# Side-chain swaps in a nanobody against an LprI-domain protein

This site asks a binder to cover exposed leucine, alanine and tryptophan side chains on a helical surface while accommodating the charged residues beside them. The target is a lysozyme inhibitor LprI N-terminal domain-containing protein from Erwiniaceae.

Target sequence: MDPKIVKKEADTDMTQQSVKANLQQEMLDRCEKELDALKTVSPENYRSRMTAFSELMAAANQYATIRNEMDERTTSTVDALYQYRTSRICAGISWILLKALSENGEGHR

Starting nanobody: EVQLVESGGGLVQPGGSLTLSCAASGFTFESSIMAWYRQAPGKKRELVAGVSSRGFTMYMDSVKGRFTISRDNAKNSVYLQMNSLRAEDTAVYYCAALVLGGGGSIIRYWGQGTLVTVSS

Co-folded model of the target and the binder:
């Protein structure tokens, strides 16, 4: 099979992979900033969210070491899975930050 | 100076609708987390809905499917569309902003509130 646009696909794959990596990193960087804010606002929630985030990063790193050895169907599926998991974890961090603002009304008393 | 100015509160019958608006100024709106809180008399202030800087929306369980939060970064505004209103939704509604400051510090700001009364 022609890997399609052989040279251009290879160059495009490198470029697309660089662009995907940059976009993924930007999402992760924003998520890390929100997580960092959680460290200040809700230290007890920070530890559980940091654990979940670290586990996601470790899994993504393991996948990255073998991704080039897998077929495109499998990498498409696994890429989508990590994008979904990242979105879920980061949305949860945002919600916990918002709930920390309500601690004035928590009834601590 | 940071300002959050709510509007749109009022008296409405059960099952009715209202749209709350919040105009923001004095901070970088597009990078903030925006939220609506409410406080009923004698009760603690509670988070109702939020929208992250990335546009993800989340809601407290009792308002899911009835309330919709949205933001308009061009107008520095956040909205709360409230449908199928119930007596338990009666409260002062507050716009809030959570702003990530320099060095990773978190700064939170409140509006003055707008009263929503749901009554037969």
């Amino acid at each position: 099979m022609d890997p399609k646009i052989v040279k251009k696909e290879a160059d495009t794959d490198m470029t697309q992979q660089s662009v995907k990596a940059n976009l993924q990193q930007e999402m992760l960087d924003r998520c890390e900033k929100e997580l960092d804010a959680l460290k200040t606002v809700s230290p007890e929630n920070y530890r559980s969210r940091m654990t979940a985030f670290s586990e996601l990063m470790a899994a993504a790193n393991q996948y990255a070491t073998i991704r080039n050895e897998m077929d495109e169907r499998t990498t498409s599926t696994v890429d989508a899975l990590y994008q979904y998991r990242t979105s879920r974890i980061c949305a949860g961090i945002s919600w916990i930050l918002l709930k920390a603002l309500s601690e004035n009304g928590e009834g601590h008393r | 100076e940071v300002q959050l100015v709510e509007s749109g509160g009022g008296l409405v019958q059960p099952g009715g609708s209202l749209t709350l608006s919040c105009a923001a100024s004095g901070f970088t709106f597009e990078s903030s987390i925006m939220a609506w809180y409410r406080q009923a008399p004698g009760k603690k202030r509670e988070l109702v809905a939020g929208v992250s800087s990335r546009g993800f929306t989340m809601y407290m369980d009792s308002v899911k499917g009835r309330f919709t939060i949205s933001r308009d970064n061009a107008k520095n505004s956040v909205y709360l569309q409230m449908n199928s209103l119930r007596a338990e939704d009666t409260a002062v509604y507050y716009c809030a902003a959570l702003v990530l400051g320099g060095g990773g510090s978190i700064i939170r700001y409140w509006g003055q509130g707008t009263l929503v009364t749901v009554s037969s």

All structures and outcomes are computed predictions, not measurements. Numbering is sequential along each chain, and residues belong to the nanobody unless labelled as the target's.

Initially, I33, A35, Y37 and L47 gather around target L98. Each variant is compared with the template, the best design so far.

## R54→D/I106→W

R54 in CDR2 grazes target M27, R30 and C31, while I106 in CDR3 rests on target A37 and L97. The variant comes out about level in the prediction and is set aside. D54 forms a salt bridge with target R30 and W106 trades target A37 for E34, but L100 loses target K33, so gains and losses may cancel.

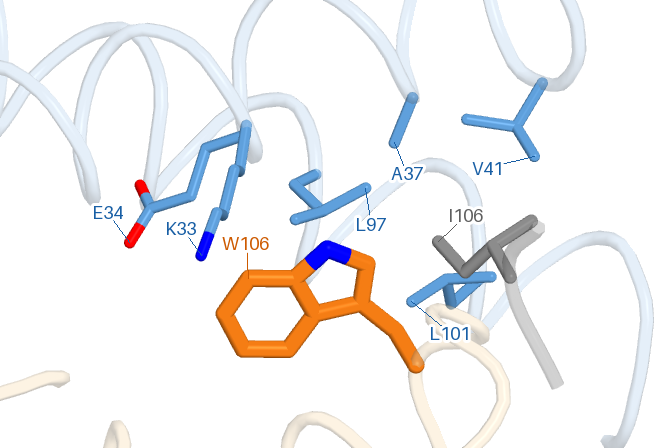
I106→W near target E34, A37 and L97, with the old side chain gray, the new orange and target residues blue. Each close-up shows one of several predicted models, with close polar atoms joined by dashes; the text counts only contacts that most of the models share.

## I33→L/I106→L/R108→G

I33 in CDR1 touches target L98, I106 target A37 and L97, and R108 in CDR3 target L101. This variant comes out ahead in the prediction and becomes the template. L33 adds target S94, L106 keeps the same partners, G108 nearly releases target L101, and framework Y37 now packs against target L98. Closer enclosure of that leucine may help.

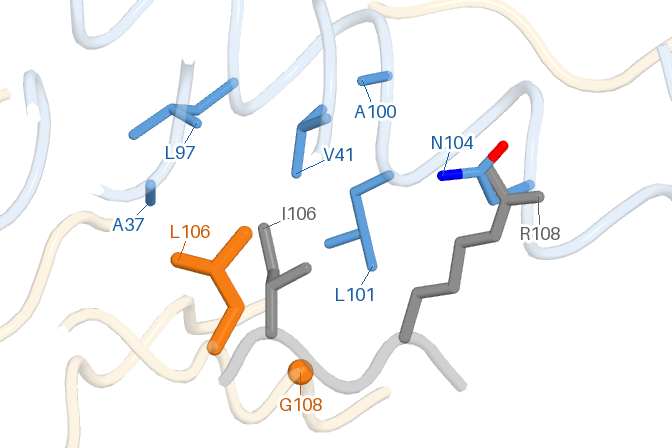
I106→L/R108→G near target A37, L97 and L101.

## S53→R/F56→R/L106→Y

In CDR2, S53 skims target R30 and F56 covers target A91; L106 meets target A37 and L97. The prediction puts this variant far behind, without a reliable placement. Added positive charge near target R30 is one possible cause.

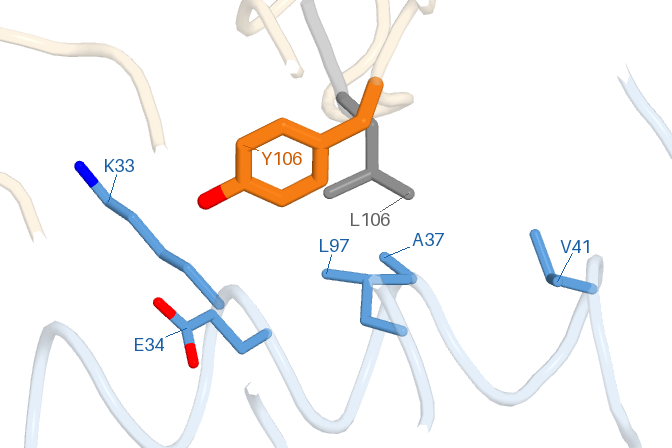
L106→Y near target E34, A37 and L97.

## L33→I/L106→F

L33 lies against target S94 and L98, and L106 against target A37 and L97. The predicted result is roughly a tie, so the template stays. Both replacements keep those partners and add target E34, perhaps offset by F56 losing target A91.

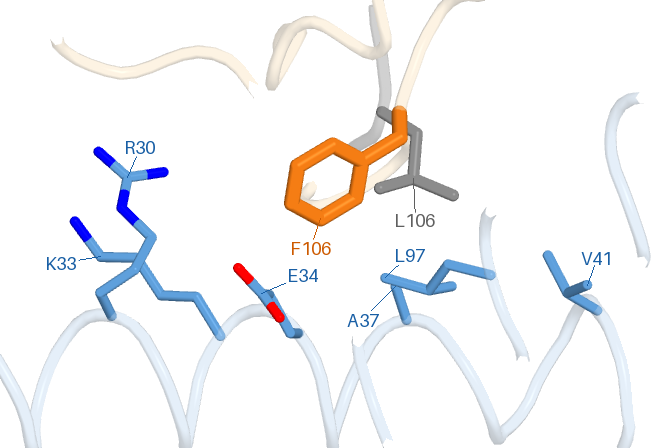
L106→F beside target E34, A37 and L97.

## A35→I/L100→Y

A35 in CDR1 touches target L98, and L100 in CDR3 touches target K33. The pair falls far behind in the prediction, leaving the docking uncertain. Position 35 may lack room for a branched side chain, though the tyrosine could also be responsible.

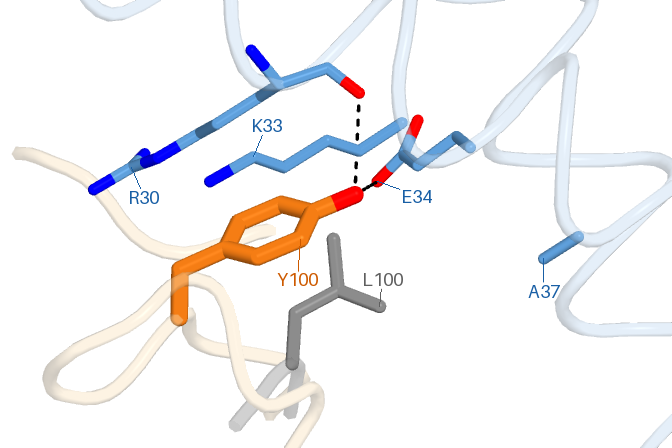
L100→Y near target K33 and E34.

## L33→P/G50→F/M58→L

L33 contacts target S94 and L98. In CDR2, G50 grazes target W95 and L98, while M58 spans target A91, S94 and W95. The variant comes out behind in the prediction. F50 reaches all four of those residues, but P33 shifts to target R30, L58 loses target S94 and A35 loses target L98. The ring may displace useful packing.

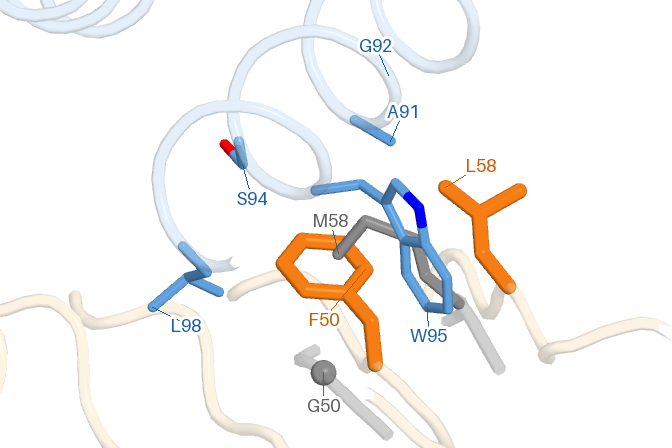
G50→F/M58→L against target A91, S94, W95 and L98.

## L33→Y/M58→F/L98→F

L33 and M58 share target S94, while L98 in CDR3 touches target L97 and makes a backbone hydrogen bond to target R30. The prediction leaves this variant far behind. No dependable complex emerges; three new aromatic rings may overcrowd the interface.

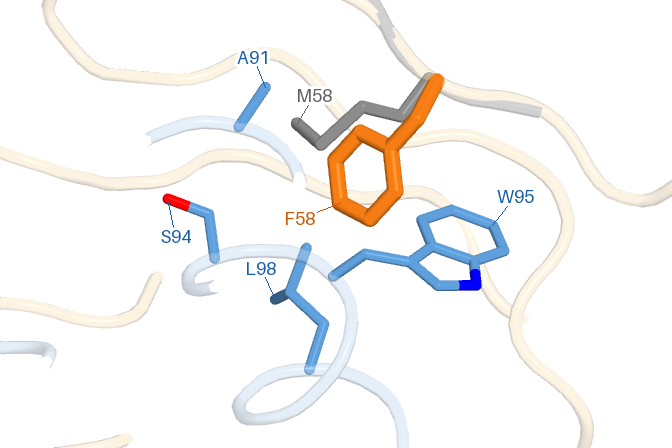
M58→F laid onto the template's pose, near target A91, S94 and W95.

## L33→I/M58→R

L33 sits on target S94 and L98, and M58 on target A91, S94 and W95. This pair lands far behind in the prediction, with no settled orientation. Because I33 is tolerated in an earlier variant, suspicion falls on placing arginine's charge against a largely nonpolar patch.

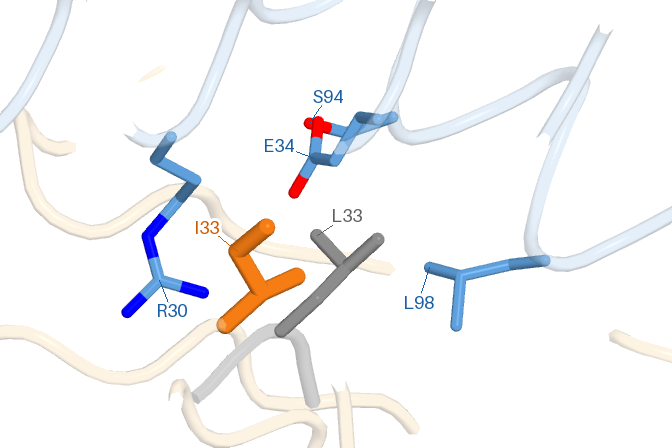
L33→I near target E34, S94 and L98.

## R54→G/L106→I

R54 leans on target M27, and L106 on target A37 and L97. The variant moves ahead in the prediction, and both swaps carry forward. G54 has no consistent partner, while I106 reaches target V41. Removing an arginine near target R30 may ease repulsion, or glycine may relax the loop; neither swap is tested alone.

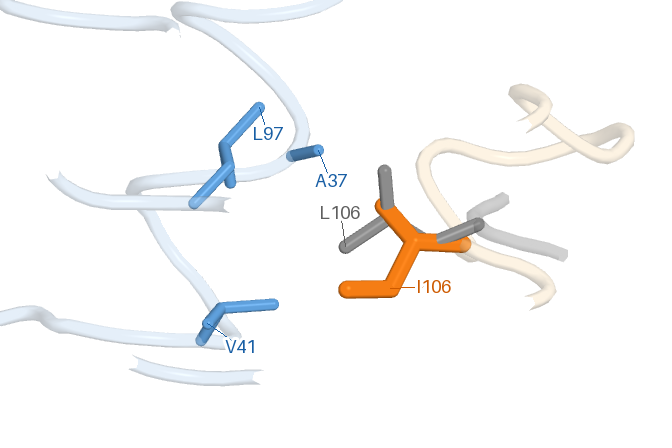
L106→I among target A37, V41 and L97.

## A35→L/F56→H/M58→V

A35 meets target L98, F56 target S87, R88 and A91, and M58 target A91, S94 and W95. Far behind in the prediction, this combination cannot be placed with confidence. Leucine may crowd position 35, while valine may lack methionine's reach.

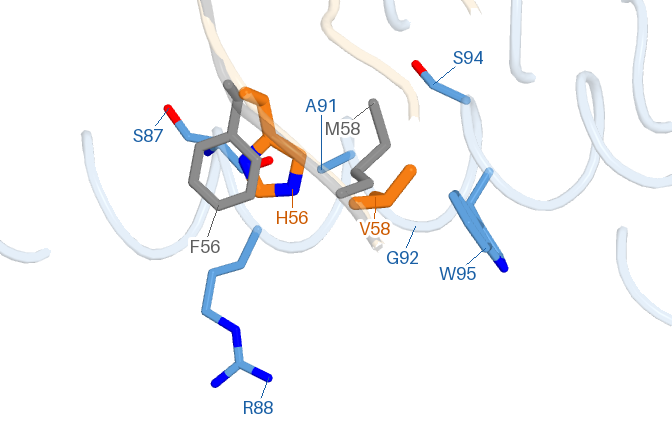
F56→H/M58→V laid onto the template's pose, near target S87, A91 and W95.

## L33→N/S53→W/L100→D

L33 touches target E34, S94 and L98, S53 hydrogen-bonds to target R30, and L100 lies along target K33 and E34. The variant drops behind in the prediction. N33 and W53 both hydrogen-bond to target E34, and D100 forms a salt bridge with target K33. These polar gains may not repay lost packing on target L98, S94 and W95.

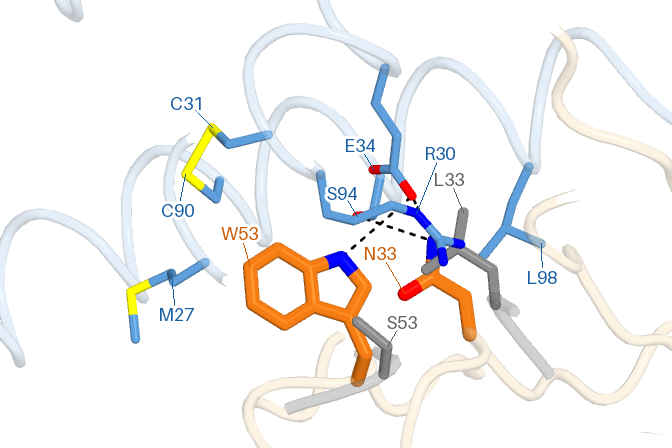
L33→N/S53→W near target M27, R30, E34 and S94.

## S31→D/F56→I/Y59→W

S31 in CDR1 brushes target R30, Y59 in CDR2 brushes target W95, and F56 covers target S87, R88 and A91. The prediction places this variant ahead, making it the template. I56 exchanges target R88 for M27, and framework W110 gains target S102. D31 and W59 remain peripheral. Isoleucine may suit the nonpolar methionine, and aspartate the nearby positive charge, but their contributions cannot be separated.

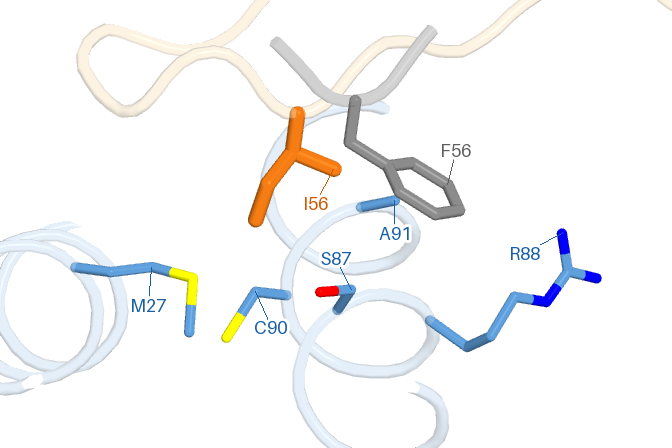
F56→I beside target M27, S87 and A91.

## D31→Y/L33→R/L98→M

D31 grazes target R30, L33 contacts target E34, S94 and L98, and the nanobody's L98 meets target L97, L98 and L101. The variant comes out far behind in the prediction. It docks differently, with R33 forming salt bridges to target D29 and E32 and M98 touching target M57. The original site probably accommodates a charge at position 33 poorly.

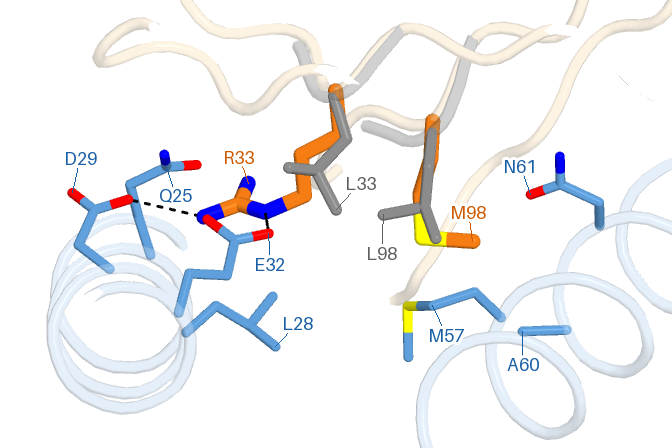
L33→R/L98→M near target D29, E32 and M57, with the template laid onto the variant's pose.

## L98→Y/G104→I

The nanobody's L98 nestles against target L97, L98 and L101; G104 in CDR3 skims target A37, T40 and V41. This pair ends up behind in the prediction. Y98 loses target L97, I104 hardly engages, and L33 loses target E34 and S94. Tyrosine may fit the leucine cluster less well.

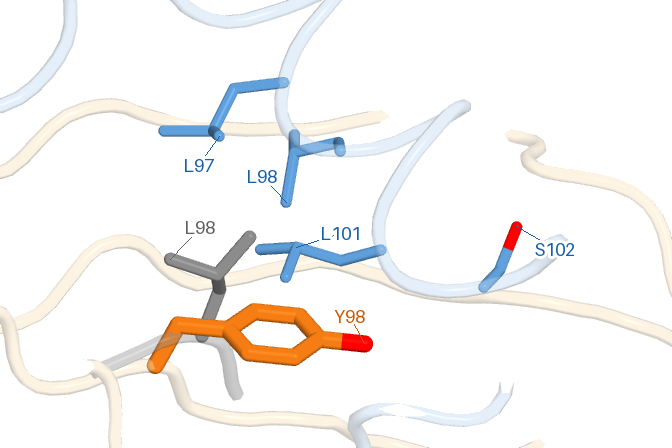
L98→Y near target L97, L98 and L101.

## L33→I/G50→P/G104→S

L33 meets target E34, S94 and L98, whereas G50 only brushes target W95 and L98, and G104 target A37, T40 and V41. In the prediction, the variant falls far behind. Yet I33 adds target L97, P50 presses on target W95 and L98, and S104 hydrogen-bonds to target D36 and T40. Despite some packing lost elsewhere, the contacts do not explain so large a drop.

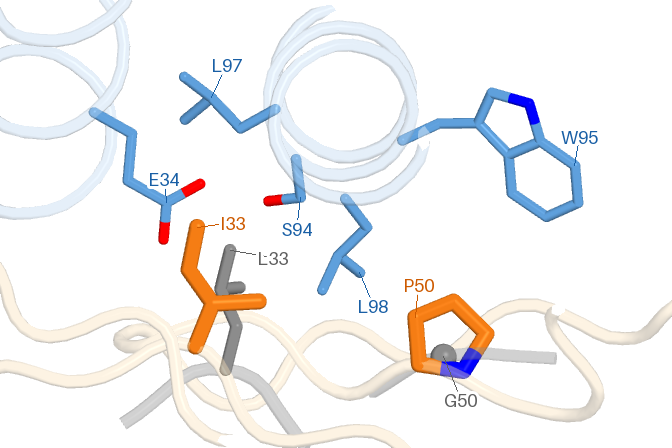
L33→I/G50→P near target S94, W95, L97 and L98.

## M58→L/L100→H/I106→W

M58 covers target A91, S94 and W95, L100 target K33 and E34, and I106 target V41 and L101. The prediction sets this variant far behind, with its position unresolved. W106 appears earlier in a level variant, which tentatively points to the other two swaps.

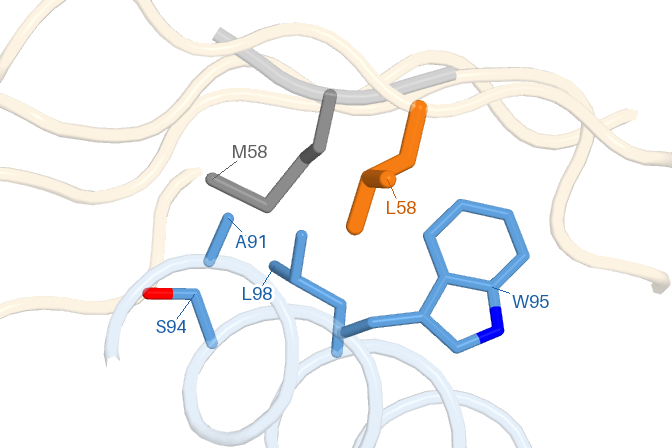
M58→L near target A91, S94 and W95.

## L33→V/S53→W/G104→I

L33 touches target E34, S94 and L98, S53 hydrogen-bonds to target R30, and G104 lies loosely by target T40. This variant is far behind in the prediction. V33 loses target E34, while W53 hydrogen-bonds to it and rests on target M27 and R30. As in the other W53 variant, M58 loses target S94 and framework M60 loses target W95, suggesting that the large ring shifts neighbouring residues.

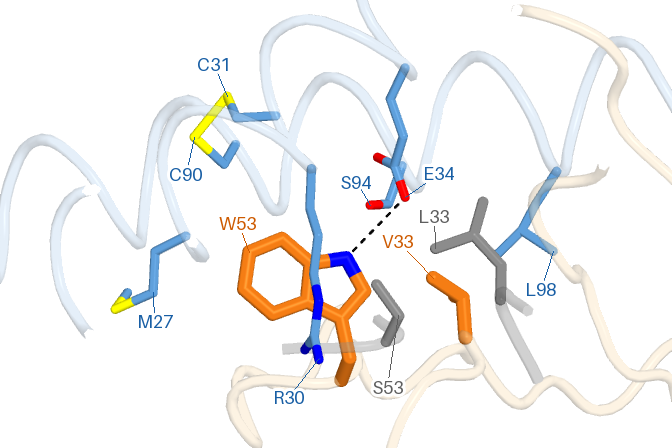
L33→V/S53→W near target M27, R30, E34 and L98.

## S31→D/I33→L/R54→G/F56→I/Y59→W/R108→G

The best design carries these net swaps, with position 106 back at isoleucine. It comes out far ahead of the start in the prediction, and its interface is modelled with confidence.

Final nanobody: EVQLVESGGGLVQPGGSLTLSCAASGFTFEDSLMAWYRQAPGKKRELVAGVSSGGITMWMDSVKGRFTISRDNAKNSVYLQMNSLRAEDTAVYYCAALVLGGGGSIIGYWGQGTLVTVSS

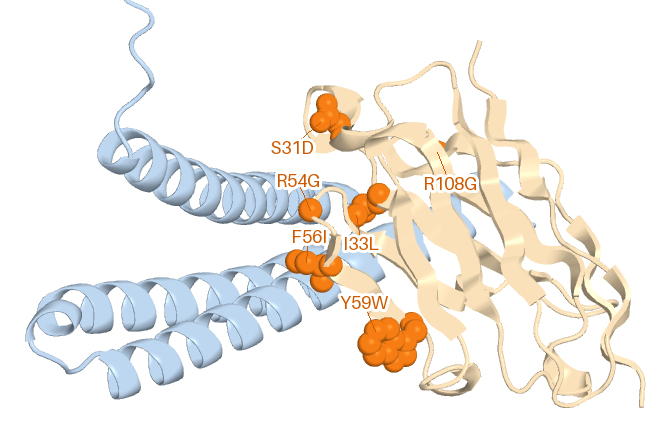
The final complex, with the target pale blue, the nanobody pale orange and side chains that differ from the start as orange spheres.

The predictions favor a mostly aliphatic surface around target L98, formed by L33, a small A35, L47 and the nanobody's own L98, with Y37 hydrogen-bonding to the target backbone. Flexible M58 and M60 cover target W95. Around this core, I56 meets target M27 and A91, L100 lies along target K33 and E34, and I106 and W110 share target L101. A small, polar S53 hydrogen-bonds to target R30, and the favored designs replace arginine with glycine at 108 and 54.

Because the swaps come in groups, individual preferences remain inferences. The predictions disfavor combinations that add bulk at 35, 50, 53 or 104, put polar or aromatic residues at 33, or replace M58, L98 or L100. They favor preserving the nonpolar packing over adding hydrogen bonds or salt bridges at its expense.